# Side-chain replacements in a minibinder against a YbgC/FadM thioesterase

The starting design was an 80-residue minibinder that laid its first strand alongside a strand of its target, a bacterial acyl-CoA thioesterase of the YbgC/FadM family.

Target sequence: MDVRIYYEDTDAAGVVYHASYLKFFERARTEYFRERGLGVAELATAGFVFPVIRMEIDFKASALHDDLLSIVTRPERVGGASFIVRQQAVRPSDGRVLAEAVVTLACISPERRARRLPDEVRRVLEEGAVQGQ

Starting binder sequence: GEDEELKEQLKRLRALLSKSLRNGYERLKIVFDYDNLGNEPFSIEFEVRLKDGERKKEKFEFKNQDDFDEALHVLSFFRS

A model of the two together, with the target as the first chain:
Amino acid sequence: MDVRIYYEDTDAAGVVYHASYLKFFERARTEYFRERGLGVAELATAGFVFPVIRMEIDFKASALHDDLLSIVTRPERVGGASFIVRQQAVRPSDGRVLAEAVVTLACISPERRARRLPDEVRRVLEEGAVQGQ
Amino acid sequence: GEDEELKEQLKRLRALLSKSLRNGYERLKIVFDYDNLGNEPFSIEFEVRLKDGERKKEKFEFKNQDDFDEALHVLSFFRS
């Protein structure tokens, strides 16, 4: 997923806010599923929501206004009721990794009870984990 | 209540971020815990290695989602 840095993503000096990366990563996770035939809204209607329960994010270099970033998402681990993805914000012009995240998501019901990953979700994540190796 | 504990936590968080940006850092890592289904409190753990060699690691715990969201809002005004 490609992201252009606009002034809305930056402070007054044109440097990307830390919190902007969280938004980029969330959008990229949503699009990762969409590209593989899984609608997050449709899954929620079916009783499966996937809140982030933990995020570790490492800020390695600054991005500036008008930079073009590529947000890369790779499933890393698939559990029974949770999964881990690794995400990177990369600047393609020089190949530099600007930020990297390890994101743990739980599968829950609307009542916030743990649920096993639906088979179609598990399959998509497991396929992505093999391909990213 | 008057949320005096939250105000102090946010003040400390702002101060840590401001110092890190002002002094510069070689590494900044933030760990967010979003209420692991009631198993752990909401928390933000901040780990920084400043350019002068100083290292800081601080953990902030929040009572509920609203307090945690306010802390995330503080982070949204700081540059990367």

Binder residues L28, I30, F32 and Y34 formed backbone hydrogen bonds with target F59, I57, M55 and I53, respectively. Their side chains covered a largely nonpolar surface extending to the target's helical residues H18 and L22. Binder R27, K29 and D33 added salt bridges to target D58, E56 and R54.

All structures described here, and all gains, losses and neutral effects, were computed rather than measured.

## 1. Y25→M

Binder loop residue Y25 only grazed target H18 and F59. Its replacement with methionine was predicted to be deleterious. M25 packed against both, but the binder shifted, and its D33 and R79 lost their packing with target R54 and D11. Those losses may have outweighed the local gain.

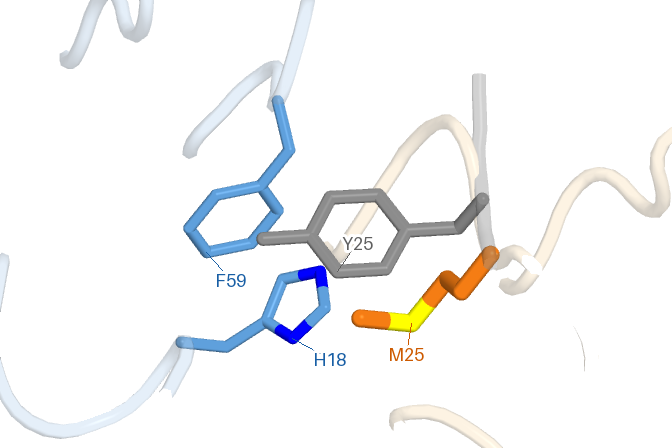
Y25→M near target H18 and F59, with the old binder overlaid on the new pose (old side chain gray, new orange, target residues blue). These views use one predicted model apiece and draw its polar contacts as dashes; the text counts only contacts that most of the models share.

## 2. L28→Y

Binder L28, in the pairing strand, rested against target H18 and F59. Tyrosine here was computed to be unfavorable. It kept both contacts and the backbone hydrogen bond to F59, so the contacts did not explain the decline.

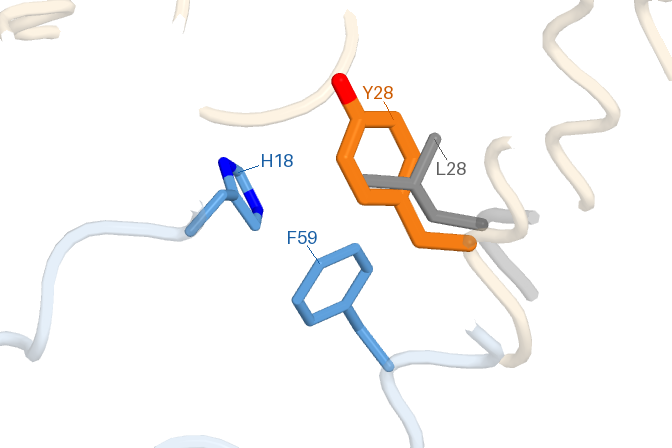
L28→Y beside target H18 and F59.

## 3. F32→E

Further along the binder strand, F32 lay against target L22, M55 and I57. Glutamate was predicted to be strongly deleterious. The variant could not be placed reliably, probably because burying a charge among nonpolar side chains is costly.

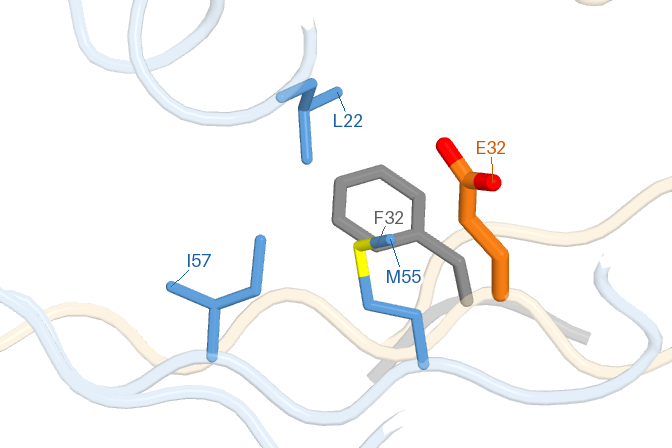
F32→E with target L22, M55 and I57.

## 4. S80→T

The binder's last residue, S80, touched target H18. Threonine was predicted to be neutral and was not retained. It preserved that contact and added a backbone hydrogen bond to target V16, perhaps worth little at a chain end.

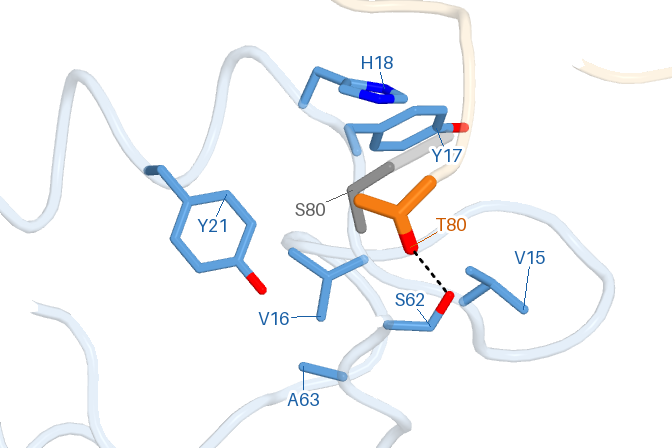
S80→T near target V16, Y17 and H18.

## 5. L28→H, I30→E, D33→E and N36→A

In the binder strand, L28 contacted target H18 and F59, I30 contacted I57 and F59, and D33 paired with R54. Binder loop residue N36 brushed target I53. Together, the replacements were computed to be highly unfavorable. No dependable pose emerged. Polar groups beside target F59 were a plausible cause, although none was tested alone.

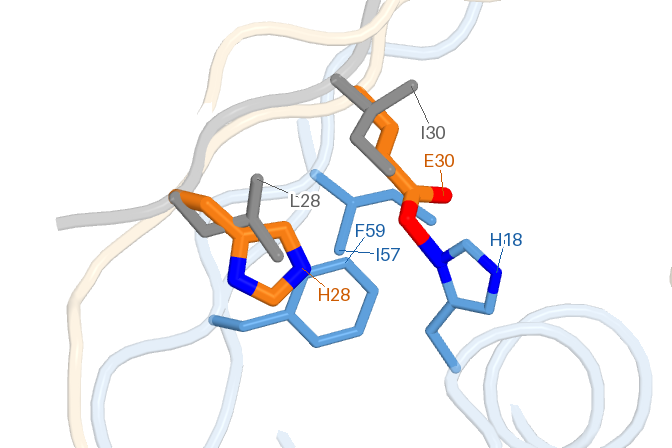
I30→E and L28→H with target H18, I57 and F59.

## 6. L21→T, F32→E, D33→E and R79→I

L21, in the binder's first helix, lightly touched target H18. Binder F32 covered target L22, M55 and I57, while binder D33 and R79 met target R54 and D11. This variant was predicted to be strongly deleterious, and its placement was uncertain. F32→E had done similar damage alone and may have sufficed here.

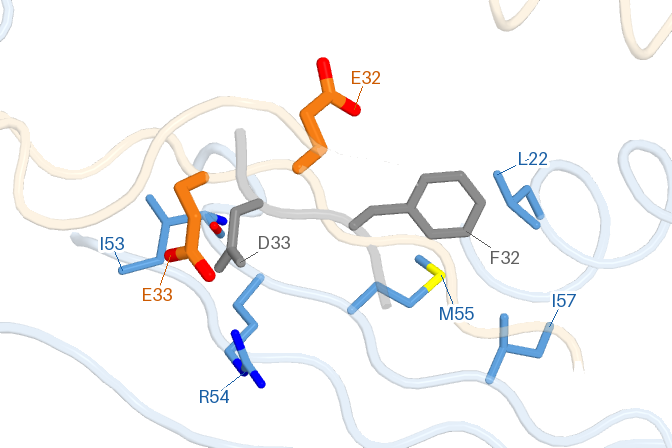
F32→E and D33→E, overlaid on the earlier pose, near target L22, R54, M55 and I57.

## 7. R27→L, I30→M, D35→G and R79→N

Binder R27 formed a salt bridge with target D58, and binder I30 met target I57 and F59. In the binder's loops, D35 skimmed target R112 and R79 touched target D11. The combination was predicted to be beneficial and became the best design so far.

L27 and M30 both packed against target H18 and F59, while G35 and N79 made no stable contact. Binder L28 and D33 lost their packing with target F59 and R54. Nonpolar coverage around H18 may have more than repaid the lost salt bridge, but no single replacement could be credited.

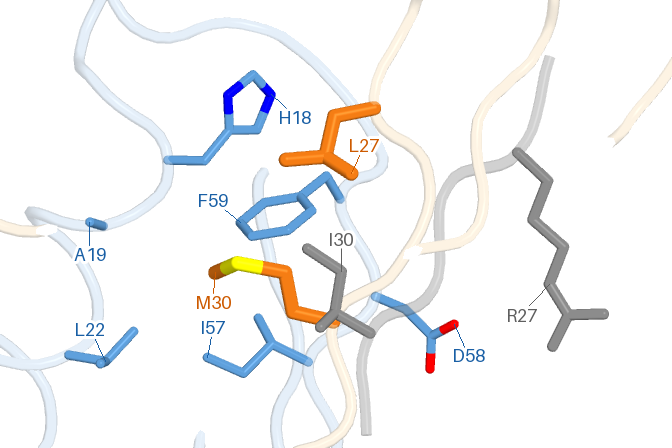
I30→M and R27→L among target H18, I57, D58 and F59.

## 8. S76→L

S76, in the binder's second helix, scarcely reached target A19. Leucine was computed to be favorable and was carried forward. It packed against target L22 and K23. Binder L21 also gained contact with target Y17, and binder L75 with Y17 and A19, although binder M30 and L37 lost target H18 and I108. The larger nonpolar side chain probably seated the binder helix better against the target helix.

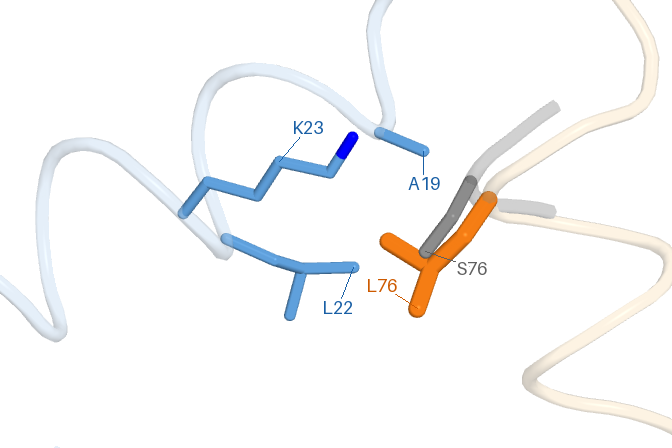
S76→L facing target A19, L22 and K23.

## 9. L21→V

Binder L21 now rested on target D11 and Y17. The predicted effect of valine was neutral, so leucine stayed. V21 reached the same residues, suggesting that a shorter nonpolar side chain was sufficient.

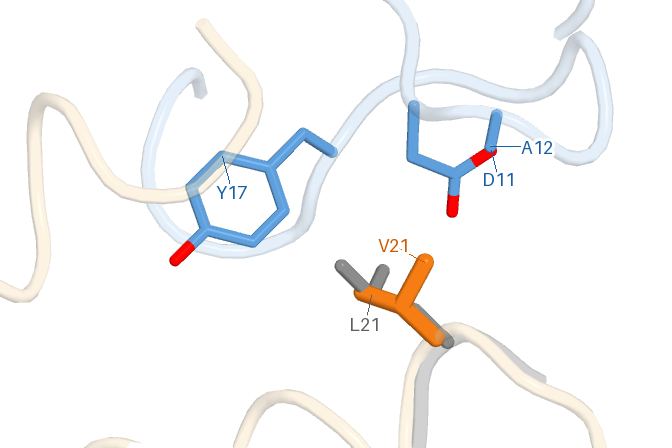
L21→V beside target D11, A12 and Y17.

## 10. F32→L

In the best design so far, F32 packed against target L22 and M55 and paired with the M55 backbone. Leucine was predicted to be beneficial and was adopted. It kept these interactions, and neighbouring binder D33 regained its packing with target R54. Leucine may have fitted this nonpolar site more comfortably than the bulkier ring.

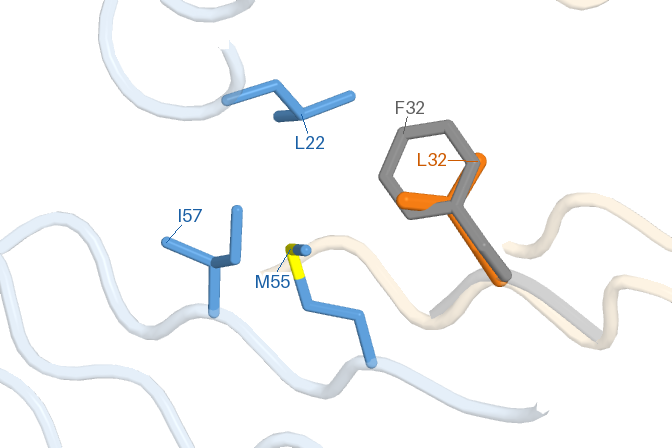
F32→L with target L22, M55 and I57.

## 11. K29→N, L32→I, L75→M and N79→F

Binder K29 engaged target E56 and D58, and binder L32 met target L22 and M55. Binder L75 contacted target Y17 and A19, while binder N79 by now reached target T10 and Y17. Replacing all four was computed to be highly unfavorable.

N29 exchanged the salt bridge for hydrogen bonds to target I57 and D58, and I32 kept only its backbone bond. M75 made marginal contact, and F79 lost the hydrogen bond to T10. The penalty may have reflected several of these losses.

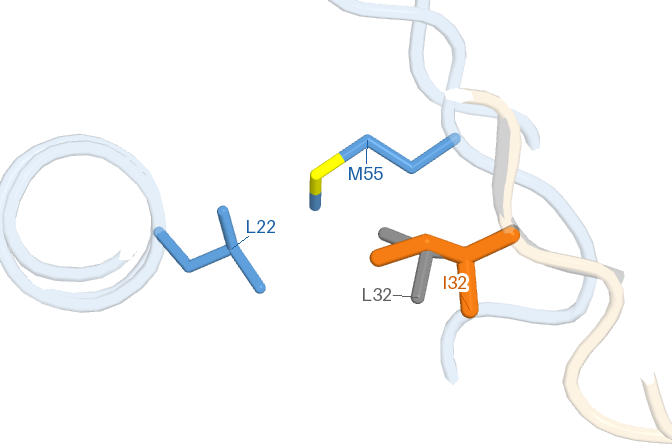
L32→I beside target L22 and M55.

## 12. L27→M

Binder L27 lay against target H18. Methionine, predicted to be neutral, was not kept. It additionally reached target F59, but binder L32 lost its packing with target L22 and M55, so gain and loss may have cancelled.

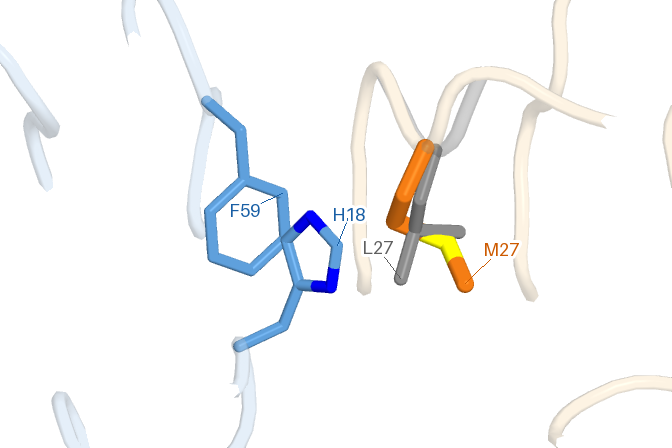
L27→M with target H18 and F59.

## 13. L27→A, L32→F, Y34→H and F77→A

Binder L27 touched target H18, L32 touched target L22 and M55, and Y34 covered target V52 and I53. F77, in the binder's second helix, grazed target K23. The variant was predicted to be strongly deleterious.

A27, F32 and H34 kept their predecessors' partners, A77 had no lasting contact, and binder D33 lost its packing with target R54. Reversing the beneficial F32→L probably contributed, but the contacts did not account for so large a decline.

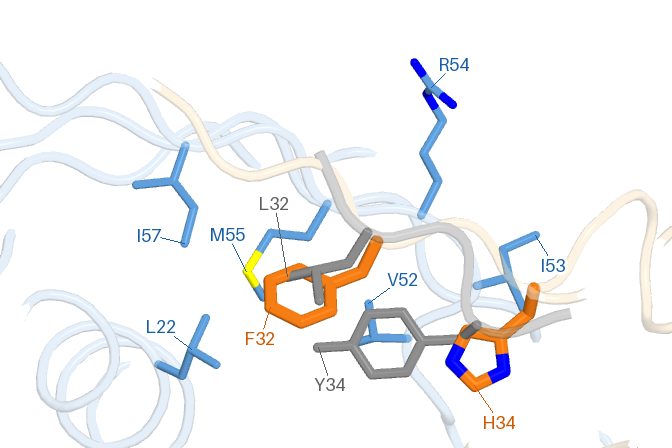
L32→F and Y34→H near target L22, V52, I53 and M55.

## 14. L27→I, L28→I, L32→H and L75→F

These binder leucines contacted, in order, target H18, the F59 backbone, L22 with M55, and Y17 with A19. Their joint replacement was computed to be very unfavorable. Both isoleucines preserved the existing contacts, but H32 retained only its backbone bond. F75 packed against target H18, A19 and L22 while losing the hydrogen bond to Y17. A polar ring at binder position 32 was one likely contributor.

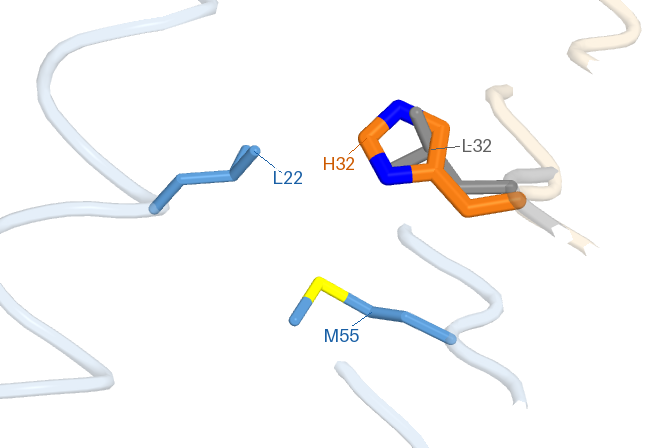
L32→H beside target L22 and M55.

## 15. D33→N

Binder D33 packed against target R54 and formed a salt bridge with it. Asparagine was predicted to be neutral, and aspartate remained. N33 hydrogen-bonded to R54, suggesting that an uncharged polar partner could serve about as well.

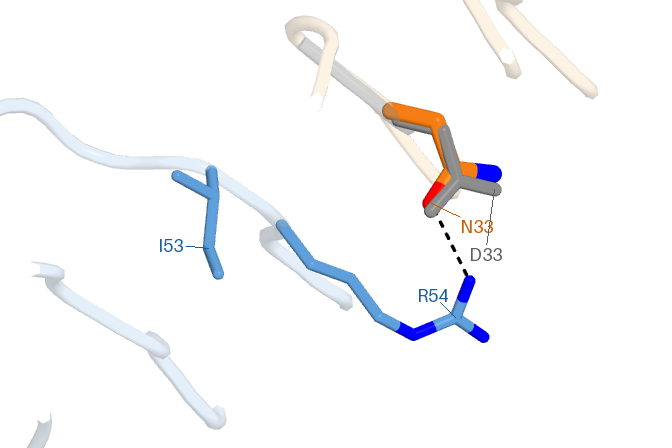
D33→N with target I53 and R54.

## 16. L37→M

At this stage, binder loop residue L37 lay against target I108 and A114. The computed effect of methionine was neutral, leaving the best design so far unchanged. M37 kept both contacts, as might be expected of a similarly sized nonpolar residue.

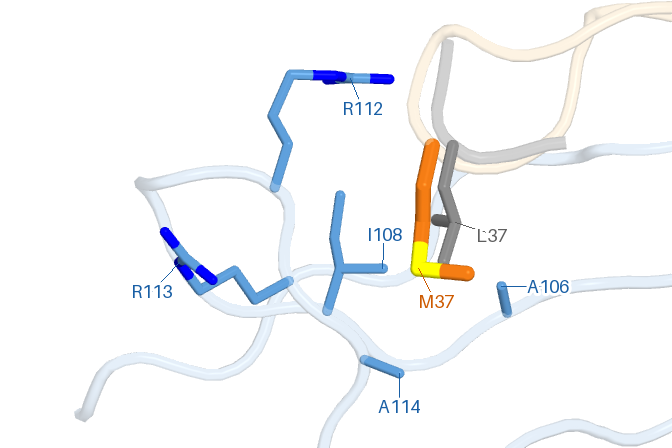
L37→M near target I108 and A114.

## 17. L27→I, L28→Q, D33→N and L75→K

Binder L27, L28 and D33 met target H18, F59 and R54, respectively, and binder L75 met target Y17 and A19. This set was predicted to be strongly deleterious.

I27 packed against H18 and F59, and Q28 kept its backbone bond, but N33 made only glancing contact. K75 had no stable partner, and binder L76 lost target L22. As D33→N alone had been neutral, a charge disturbing the helix contact was a plausible, though unisolated, cause.

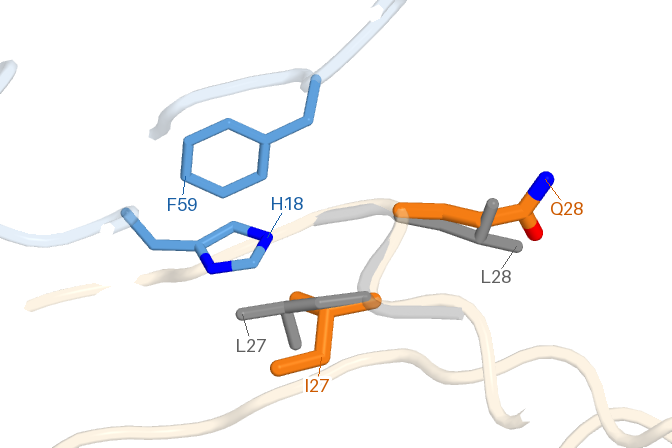
L28→Q and L27→I beside target H18 and F59.

## 18. K29→R

Binder K29 formed a salt bridge with target E56 and leaned on target D58. Arginine was predicted to be neutral and was not adopted. It bridged both acidic residues, but binder L32 lost its packing with target L22 and M55, possibly offsetting the gain.

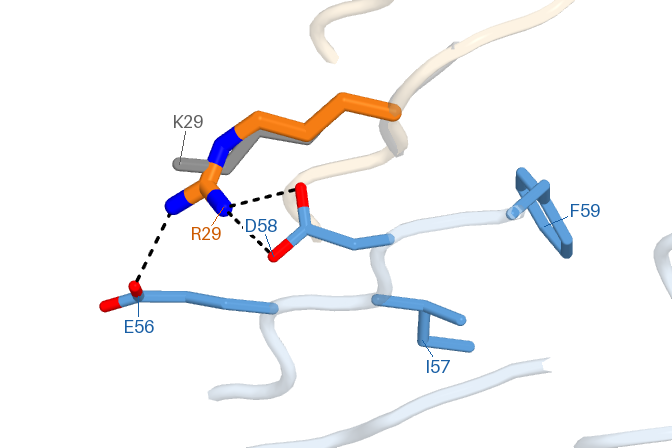
K29→R opposite target E56, I57, D58 and F59.

## 19. L21→D, K29→Y, Y34→M and N79→H

Binder L21 contacted target D11 and Y17, and K29 engaged target E56 and D58. Binder Y34 covered target V52 and I53, and N79 met target T10 and Y17. The combination was computed to be highly unfavorable.

M34 preserved its contacts, but D21 disengaged, Y29 traded the salt bridge for a hydrogen bond, and H79 only brushed Y17. Binder L75 also lost its hydrogen bond to Y17. Repulsion between binder D21 and target D11 may have helped loosen this region.

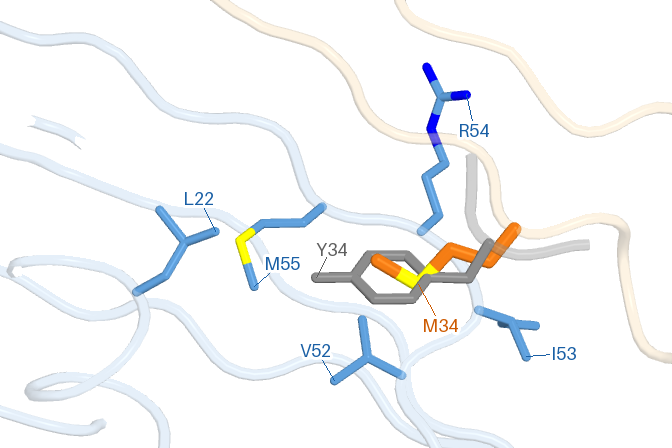
Y34→M near target V52, I53 and R54.

## The final design and what the target favored

The best design overall was variant 10, which carried R27→L, I30→M, F32→L, D35→G, S76→L and R79→N. Together, these were predicted to be strongly beneficial relative to the start, and the interface was modelled with confidence.

Final binder sequence: GEDEELKEQLKRLRALLSKSLRNGYELLKMVLDYGNLGNEPFSIEFEVRLKDGERKKEKFEFKNQDDFDEALHVLLFFNS

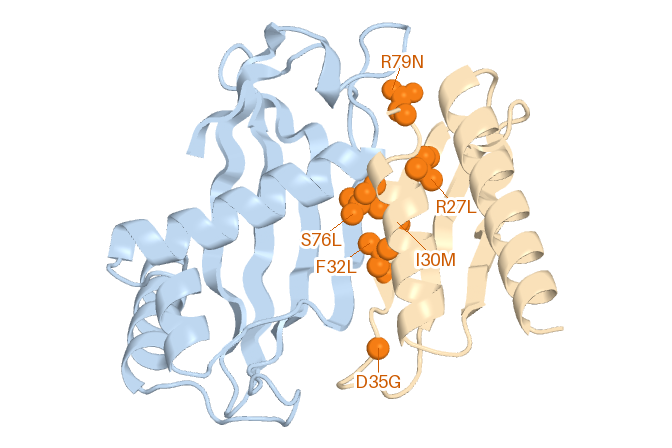
The final complex, with the target pale blue, the binder pale orange and side chains that differ from the start as orange spheres.

The predictions favored a binder strand paired through positions 28, 30, 32 and 34 with the target backbone from F59 to I53. At binder position 32, facing target L22 and M55, leucine was preferred to phenylalanine. Around target H18 and F59, the favored binder had leucine or methionine at 27, leucine at 28 and methionine at 30, although the last was never tested alone. Charged or polar residues suited the target's charged side chains: lysine or arginine at binder position 29 for E56 and D58, and aspartate or asparagine at 33 for R54.

Beyond the strand, the predictions favored leucine at binder position 76 against target L22, with binder L75 and N79 beside target Y17. Leucine or valine served at binder position 21, and leucine or methionine at 37. They argued against glutamate at 32, tyrosine at 28 and methionine at 25 and, less directly, against charges at 21, 30 and 75. Extra contacts alone did not ensure a predicted gain; the favored designs combined well-fitted nonpolar side chains with intact strand pairing.